The target is an energy transducer of the TonB family from an unclassified Pseudomonas, and the sequence used here may be only one domain of the protein.

Target sequence: SSAPAAPAAAAVSSSASQAAKQSWQSHLLGHLARYKRYPEHARRRGIEGTSQVRFRLDGHGRVLSVALARSSGNAALDRATLAMIRRASPVPKPPAELLNGDHLEIVAPFIYNLERG

The site spans the face of a helix, a neighbouring set of strands and the loops beside them. The binder was a 71-residue helical minibinder.

Starting binder: MSKLEKAIEKAQKALEKDPKKFQKLFKKLGNAFSEKDLKTVEKIRKEYGIKSKEDAKNMVALFYIFYKQFN

Predicted structure:
Amino acid sequence: SSAPAAPAAAAVSSSASQAAKQSWQSHLLGHLARYKRYPEHARRRGIEGTSQVRFRLDGHGRVLSVALARSSGNAALDRATLAMIRRASPVPKPPAELLNGDHLEIVAPFIYNLERG
Amino acid sequence: MSKLEKAIEKAQKALEKDPKKFQKLFKKLGNAFSEKDLKTVEKIRKEYGIKSKEDAKNMVALFYIFYKQFN
């Protein structure tokens, strides 16, 4: 039941609490990856960047708010990132220990790269 | 520490300070994935239903970056 897919180097020292956090982080990122979409216009023009987004979750994984913490330098990438977070609600339920009262605030980078070949 | 982990650590340090440097370093992460790393990426891609290999690679890299936020 606790078979996280974490890279081997990350598994050196964990308590049960650390394992729960790592598992939830993996599920959250996997969940969000399903909703990530490269705006076609930006992709065709070769536009790359990283949007940093601040979003808040309740104890059930509902997205309470989402805001840009740092622009990627391109409005289409920024809007796509904000929309992706909203579409992804609800996300996997966070462990109770991560909540500050009844919510959890996350700041995360969302990277838009074009692979050659 | 693996080549991938070193590359991620360098990119992580750039994240807050220099977004363009971060973008460049993160792009180079593809060069740091060993064959073993790529097998792990495929396992994760399948486990979480991720559509593309590129997105799965990005998830693995983001996991390392995200891990520090909570630890």
């Amino acid at each position: 039941s606790s078979a996280p897919a974490a890279p081997a180097a990350a598994a050196v020292s964990s308590s049960a609490s650390q394992a729960a956090k790592q598992s939830w982080q993996s599920h959250l990122l996997g969940h969000l990856a399903r909703y990530k979409r490269y705006p076609e216009h930006a992709r065709r023009r070769g536009i790359e960047g990283t949007s940093q987004v601040r979003f808040r979750l309740d104890g059930h994984g509902r997205v309470l708010s989402v805001a840009l913490a740092r622009s990627s330098g391109n409005a289409a990438l920024d809007r796509a990132t904000l929309a992706m977070i909203r579409r992804a609600s609800p996300v996997p339920k966070p462990p109770a220990e991560l909540l500050n009262g009844d919510h959890l605030e996350i700041v995360a980078p969302f990277i838009y790269n074009l692979e050659r070949g | 520490m693996s080549k991938l982990e070193k590359a991620i650590e360098k990119a992580q340090k750039a994240l807050e300070k220099d977004p363009k440097k971060f973008q460049k370093l993160f792009k180079k992460l593809g060069n740091a994935f060993s064959e073993k790393d790529l097998k792990t990426v495929e396992k994760i891609r399948k486990e979480y239903g991720i559509k593309s290999k590129e997105d799965a690679k990005n998830m693995v890299a983001l996991f390392y970056i995200f891990y520090k936020q909570f630890n």

Every structure and binding effect described here was computed, and none was measured. Mutations always refer to the binder, and each trial was built on the running best. That was initially the starting design, which could not be placed on the target with confidence.

The first trial, L15F/Y67N/F70L, was predicted to come out about level with the running best. It added an aromatic ring to the first helix and removed two from the fourth. The binder still had no dependable placement, and the mutations were not kept.

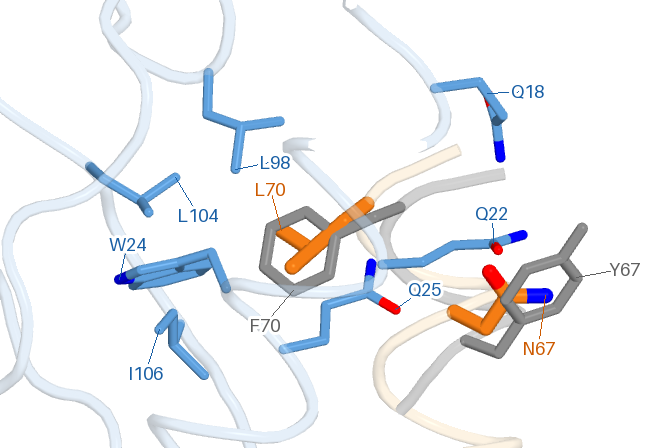
Binder mutations F70L and Y67N with target Q22, W24, Q25 and L98, showing old side chains in gray, new ones in orange and target residues in blue. In every panel, a dashed line is a polar contact in that particular model; some don't hold up in repeat predictions, and the text doesn't count them.

What L15H/Q69L/F70I did to predicted binding was reduce it. Position 15 became more polar, while the end of the fourth helix traded an amide and a ring for aliphatic side chains. Neither design was docked reliably, so contacts could not explain the loss.

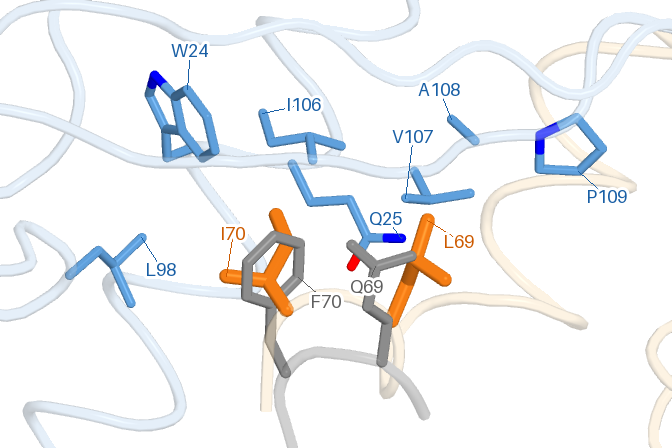
Binder mutations F70I and Q69L with target W24, Q25, I106 and V107.

The binder carrying E16S/K57H/Y64W/N71T underperformed the running best in the prediction. These mutations removed charges from a loop and the fourth helix, enlarged a ring and altered the last residue, leaving the pose unresolved.

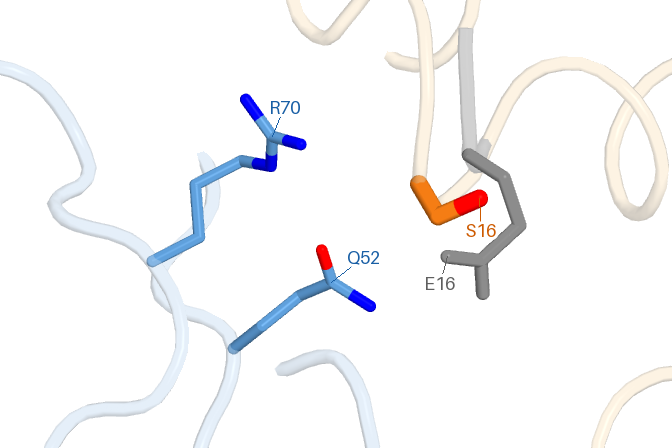
Binder mutation E16S with target Q52 and R70.

With F22I/I44L/E54D, engagement with the target was expected to be impaired. The second helix lost a ring, and the changes in the third and fourth were conservative. Again there was no trustworthy interface to interpret.

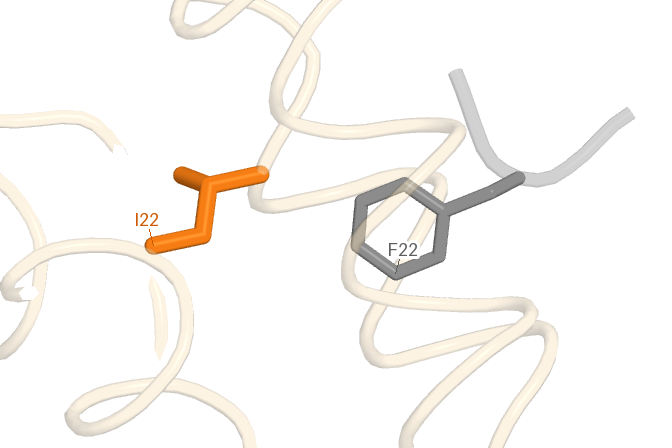
Binder mutation F22I, with the old binder laid onto the new pose and no target residue close enough to draw.

The L15V/V60A/Y67F trial was computed to fall behind the running best. All three side chains shrank, losing carbon at 15 and 60 and a hydroxyl at 67. That could have loosened the binder's own packing, but the uncertain pose gave no way to tell.

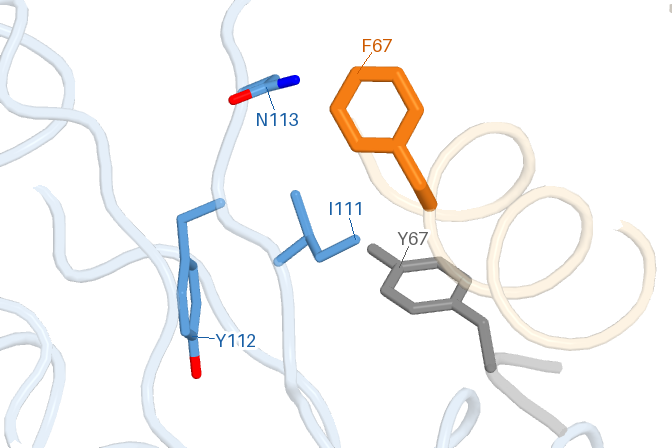
Binder mutation Y67F with target I111, Y112 and N113, the old binder laid onto the new pose.

The modelled effect of L15F/Q23I/E47N/F66E was to weaken binding. The sharpest changes were an amide turned hydrophobic in the second helix and a ring turned acidic in the fourth. No clear binding mode emerged.

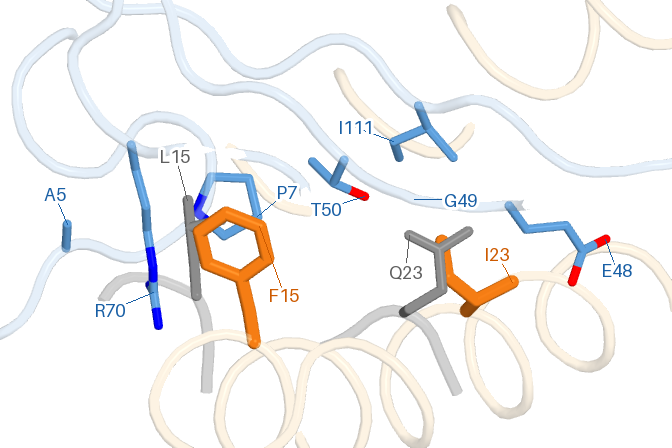
Binder mutations L15F and Q23I with target E48, T50, R70 and I111.

A binder with P19E/F22I/K57N was predicted to bind less well than the running best. It lost the proline at the start of the second helix and became more negative. F22I had now appeared in two losing trials, though never alone or in a reliable pose.

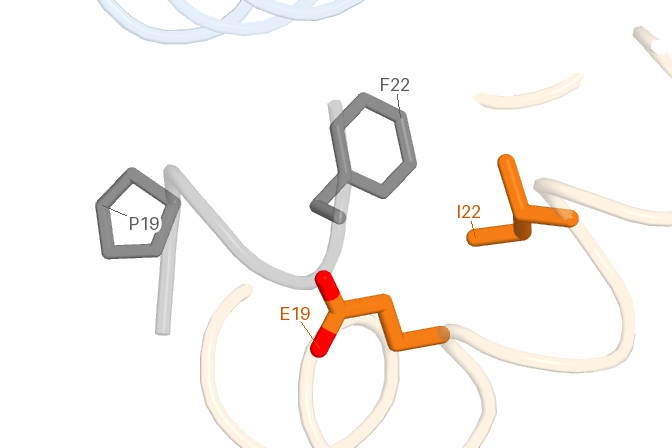
Binder mutations F22I and P19E, with the old binder laid onto the new pose and no target residue within drawing range.

When the binder took on Q23D/Y48T/M59I, its computed engagement declined. Threonine and isoleucine branch at the β carbon and, like aspartate, tend to suit helices less well than the residues they replaced. This was only a possible cause, since the placement remained doubtful.

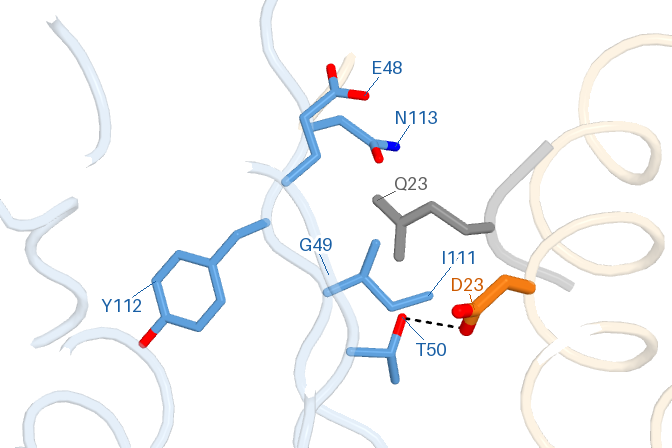
Binder mutation Q23D with target E48, G49, T50 and N113.

The E47Q/F70W trial was expected to finish roughly even with the running best. Neutralizing an acid in the third helix and enlarging the ring near the C terminus did not settle the pose, so the starting design stayed in place.

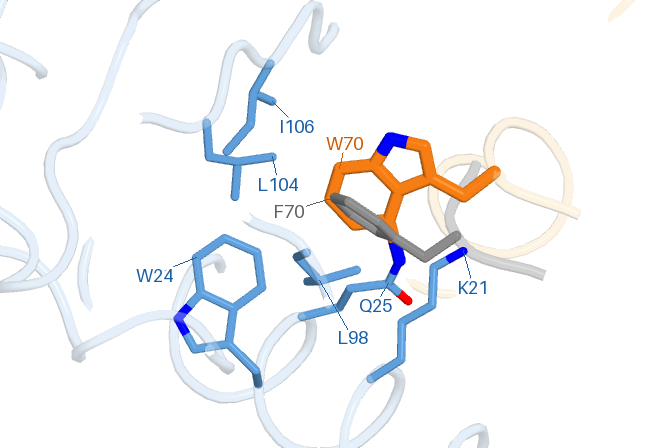
Binder mutation F70W with target K21, W24, L98 and I106.

What E16D/I44Y/Y48F did to predicted binding was improve it, and the complex now had a credible pose. In the binder's third helix, F48 lay against target H27 and G30, while Y44 just reached target S26. Across the site, loop residue D16 formed a backbone hydrogen bond with target R70.

A glycine leaves a shallow hollow on a helix, which a flat, nonpolar ring can cover well. That may be why phenylalanine suited the patch around target G30, although the three mutations could not be separated. All were carried forward.

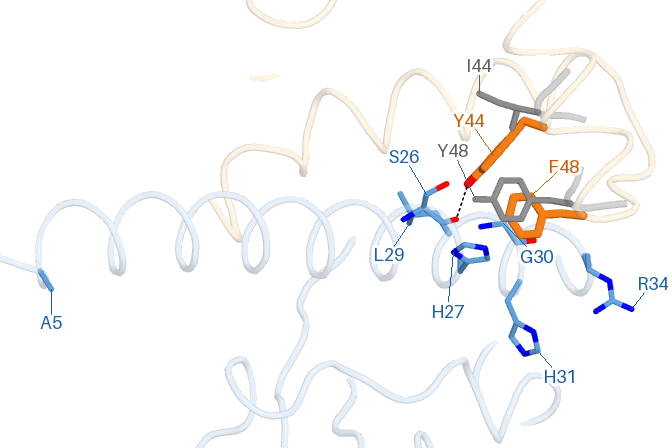
Binder mutations Y48F and I44Y with target S26, H27, G30 and R34.

The binder carrying N58L/F66L/Y67Q, all in the fourth helix, outperformed the running best in the model. N58 had only grazed target N113, whereas L58 also brushed K36 and I111. F66 had rested on target A108, and L66 kept that contact while adding L29 and a backbone hydrogen bond with Q25. Y67 had leaned on and hydrogen-bonded to target Q22, but Q67 made only light contact with Q22 and Q25.

Elsewhere, binder D16 gained a hydrogen bond to target Q52, binder I65 met target P109, and binder F70 met target W24. I would infer that the smaller side chains at 66 and 67 let the helix seat more closely. This became the running best.

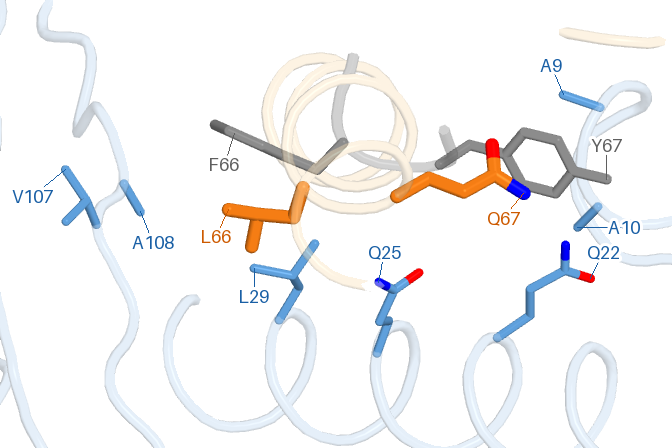
Binder mutations F66L and Y67Q with target Q22, Q25, L29 and A108.

With K27E/F48M/F70Y, engagement was predicted to be severely impaired, and the pose became unreliable. Binder K27 in the second helix had formed a salt bridge with target E48 and touched N113, so a glutamate there would set acid against acid. F48 had covered target S26, H27 and G30. F70 had sat among target W24, Q25, L98, L104 and I106, a largely hydrophobic patch where a hydroxyl might be costly. Any of the three could have contributed.

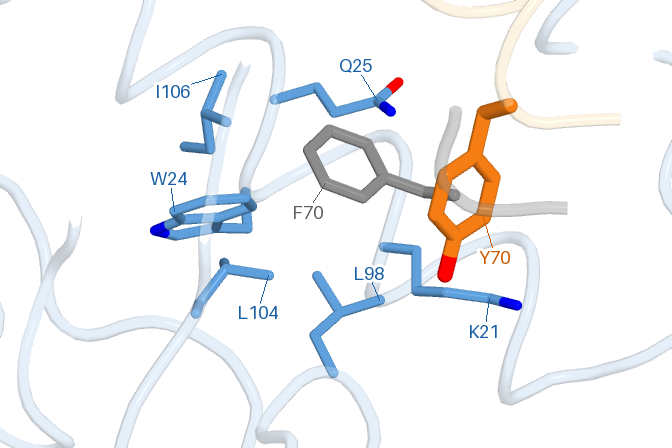
Binder mutation F70Y with target W24, L98, L104 and I106, the variant laid onto the earlier design's pose.

The E5N/F48L trial was computed to land far behind the running best, without a settled pose. E5 in the binder's first helix had no consistent target contact, so suspicion fell on position 48. Leucine is hydrophobic but lacks the flat face that phenylalanine laid over target H27 and G30. An effect of E5N on the binder's fold could not be excluded.

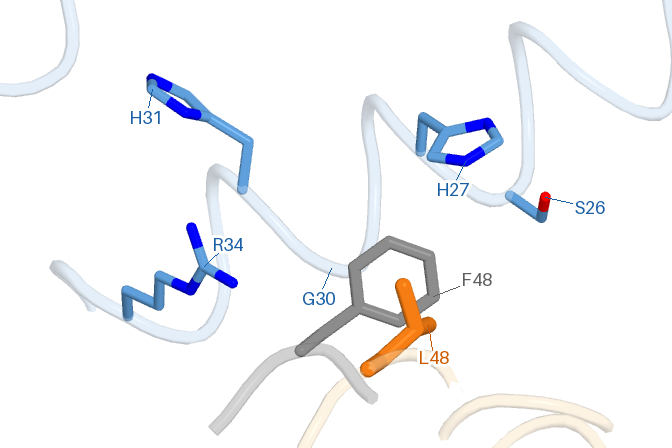
Binder mutation F48L with target S26, H27 and G30.

The effect of Q67Y/Q69L on modelled binding was a large reduction, again with no dependable placement. Binder Q69 had lain against target V107 and hydrogen-bonded to its backbone, which a leucine side chain cannot do. The lightly engaged Q67 reverted to a bulky tyrosine beside target Q22 and Q25. Tyrosine had been compatible with a pose earlier, so the lost hydrogen bond seemed the likelier cause.

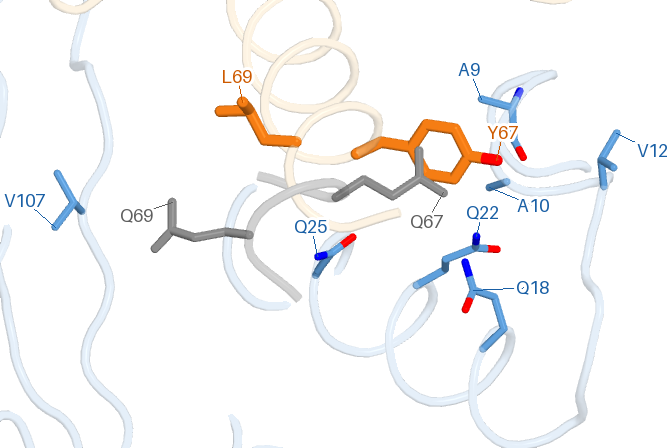
Binder mutations Q67Y and Q69L with target Q22, Q25 and V107, the variant laid onto the earlier design's pose.

A binder with D37E/M59N/F63Y/F70L was predicted to surpass the running best. In the fourth helix, M59 had touched target L29 and G30, while N59 stayed against L29 and hydrogen-bonded to its backbone. Y63 kept the contacts that F63 had made with target Q22, Q25 and S26, and position 37 stayed out of steady contact.

L70 retained only target Q25, giving up the phenylalanine's hydrophobic partners and its backbone hydrogen bond with target K21. That ring was evidently dispensable here. The new bond from N59 may have helped, but it was not tested alone. All four mutations were kept.

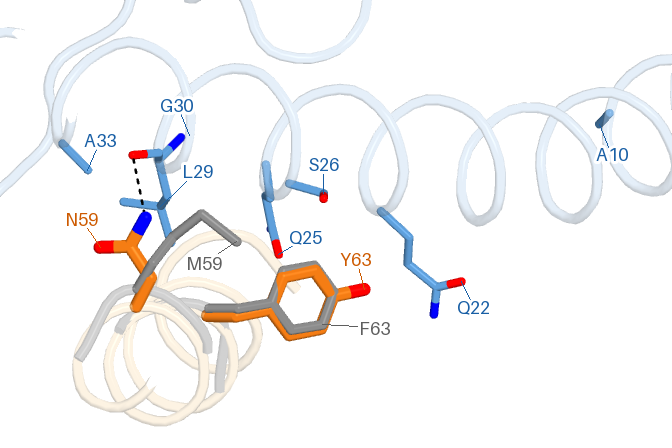
Binder mutations F63Y and M59N with target Q22, Q25, S26 and L29.

When the binder took on F48S/L66K, its expected engagement dropped sharply and the pose was lost. Serine was too small to replace the ring over target H27 and G30. Lysine brought a charge to where binder L66 had met target L29. Both plausibly spoiled nonpolar packing against the target helix.

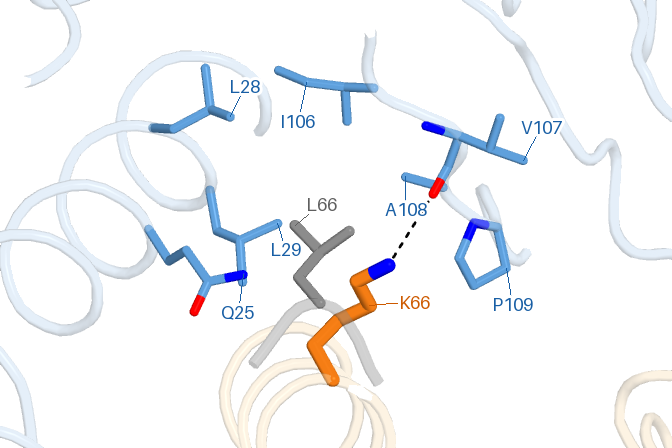
Binder mutation L66K with target Q25, L29, I106 and P109.

The F22H/F48G/E54R trial was predicted to come out well behind the running best, with its placement uncertain. Binder F22 had contacted target T50, P109 and I111. Binder E54 had sat close to target E115, so arginine might have relieved a repulsion, but any such benefit was hidden. Glycine at 48 removed the side chain facing target H27 and G30 and probably weakened the third helix. Every replacement of F48 had now accompanied a large loss.

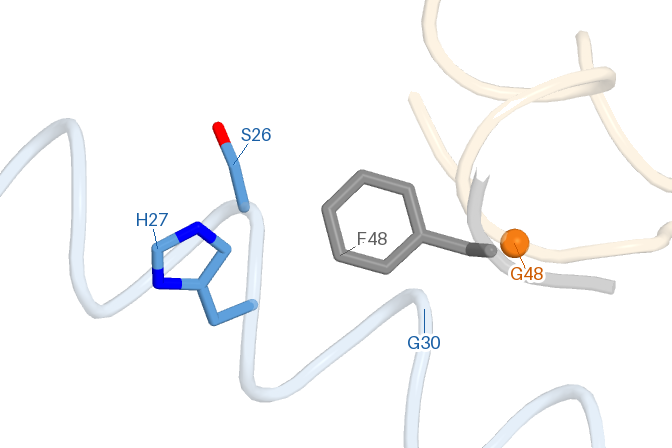
Binder mutation F48G with target S26, H27 and G30.

What F22T/Q23M, in the second helix, did to computed binding was improve it greatly. T22 only skimmed target T50, giving up the ring's contacts with P109 and I111. Q23 had touched target G49 and hydrogen-bonded to T50, N113 and the backbones of T50 and Y112. M23 made none of those bonds and instead lay along target G49, I111 and N113. Elsewhere, binder E54 gained packing and a hydrogen bond with target N113, and binder Q67 gained a backbone hydrogen bond with target Q25.

The lost contacts made this gain hard to foresee. Perhaps the flexible methionine covered target I111 without the cost of burying an amide, while the smaller threonine let the binder resettle. Neither could be credited alone, and both were kept.

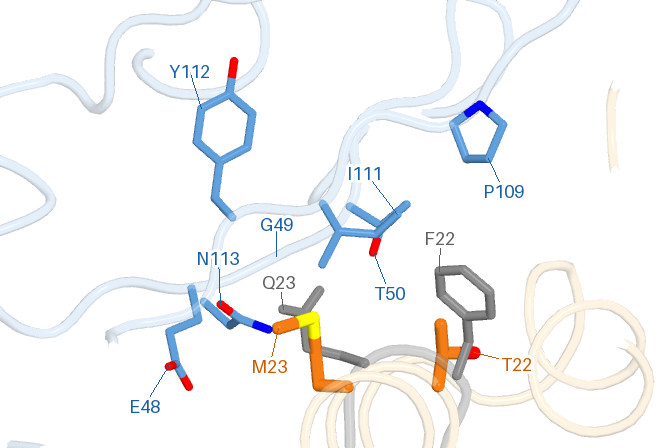
Binder mutations Q23M and F22T with target G49, T50, I111 and N113.

That last variant was the best overall, with a confidently modelled interface and predicted binding far better than the start.

Final binder: MSKLEKAIEKAQKALDKDPKKTMKLFKKLGNAFSEKELKTVEKYRKEFGIKSKEDAKLNVALYYILQKQLN

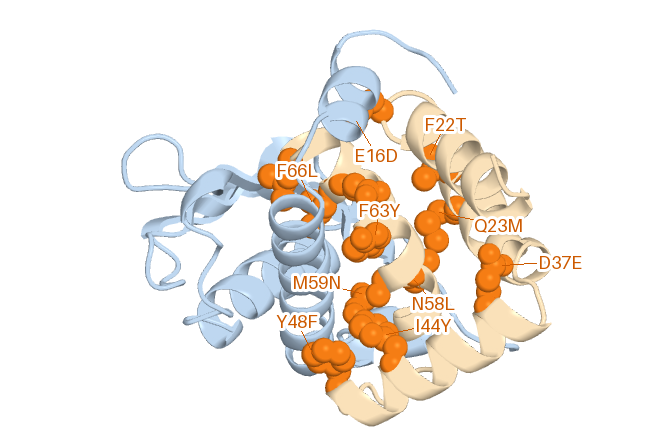
The whole final complex, with the target in pale blue, the binder in pale orange and side chains that differ from the start as orange spheres.

On the target helix, the predictions favored a flat ring over H27 and G30, supplied by binder F48. Nearby, binder Y44 hydrogen-bonded to the backbone of target S26 and G30, binder N59 bonded to that of target L29, and binder Y63 covered target Q22 and Q25. Along the strands they favored hydrophobic side chains, with binder M23, F26 and L58 on target I111, and binder L15, L62 and I65 on target P109. Leucines at binder 66 and 70 sufficed beside target Q25, reaching I106 and L98 respectively.

The favored polar residues each had a specific partner. Binder Q69 bonded to the backbone of target V107, binder D16 to target Q52 and R70, and binder E54 to target N113. Binder K27 and D55 formed salt bridges with target E48 and K36 respectively. The predictions argued most consistently against giving up the phenylalanine at binder 48. More tentatively, since these mutations never came alone, they argued against an acid at 27, a charge at 66, and a side chain at 69 that cannot hydrogen-bond to the target strand.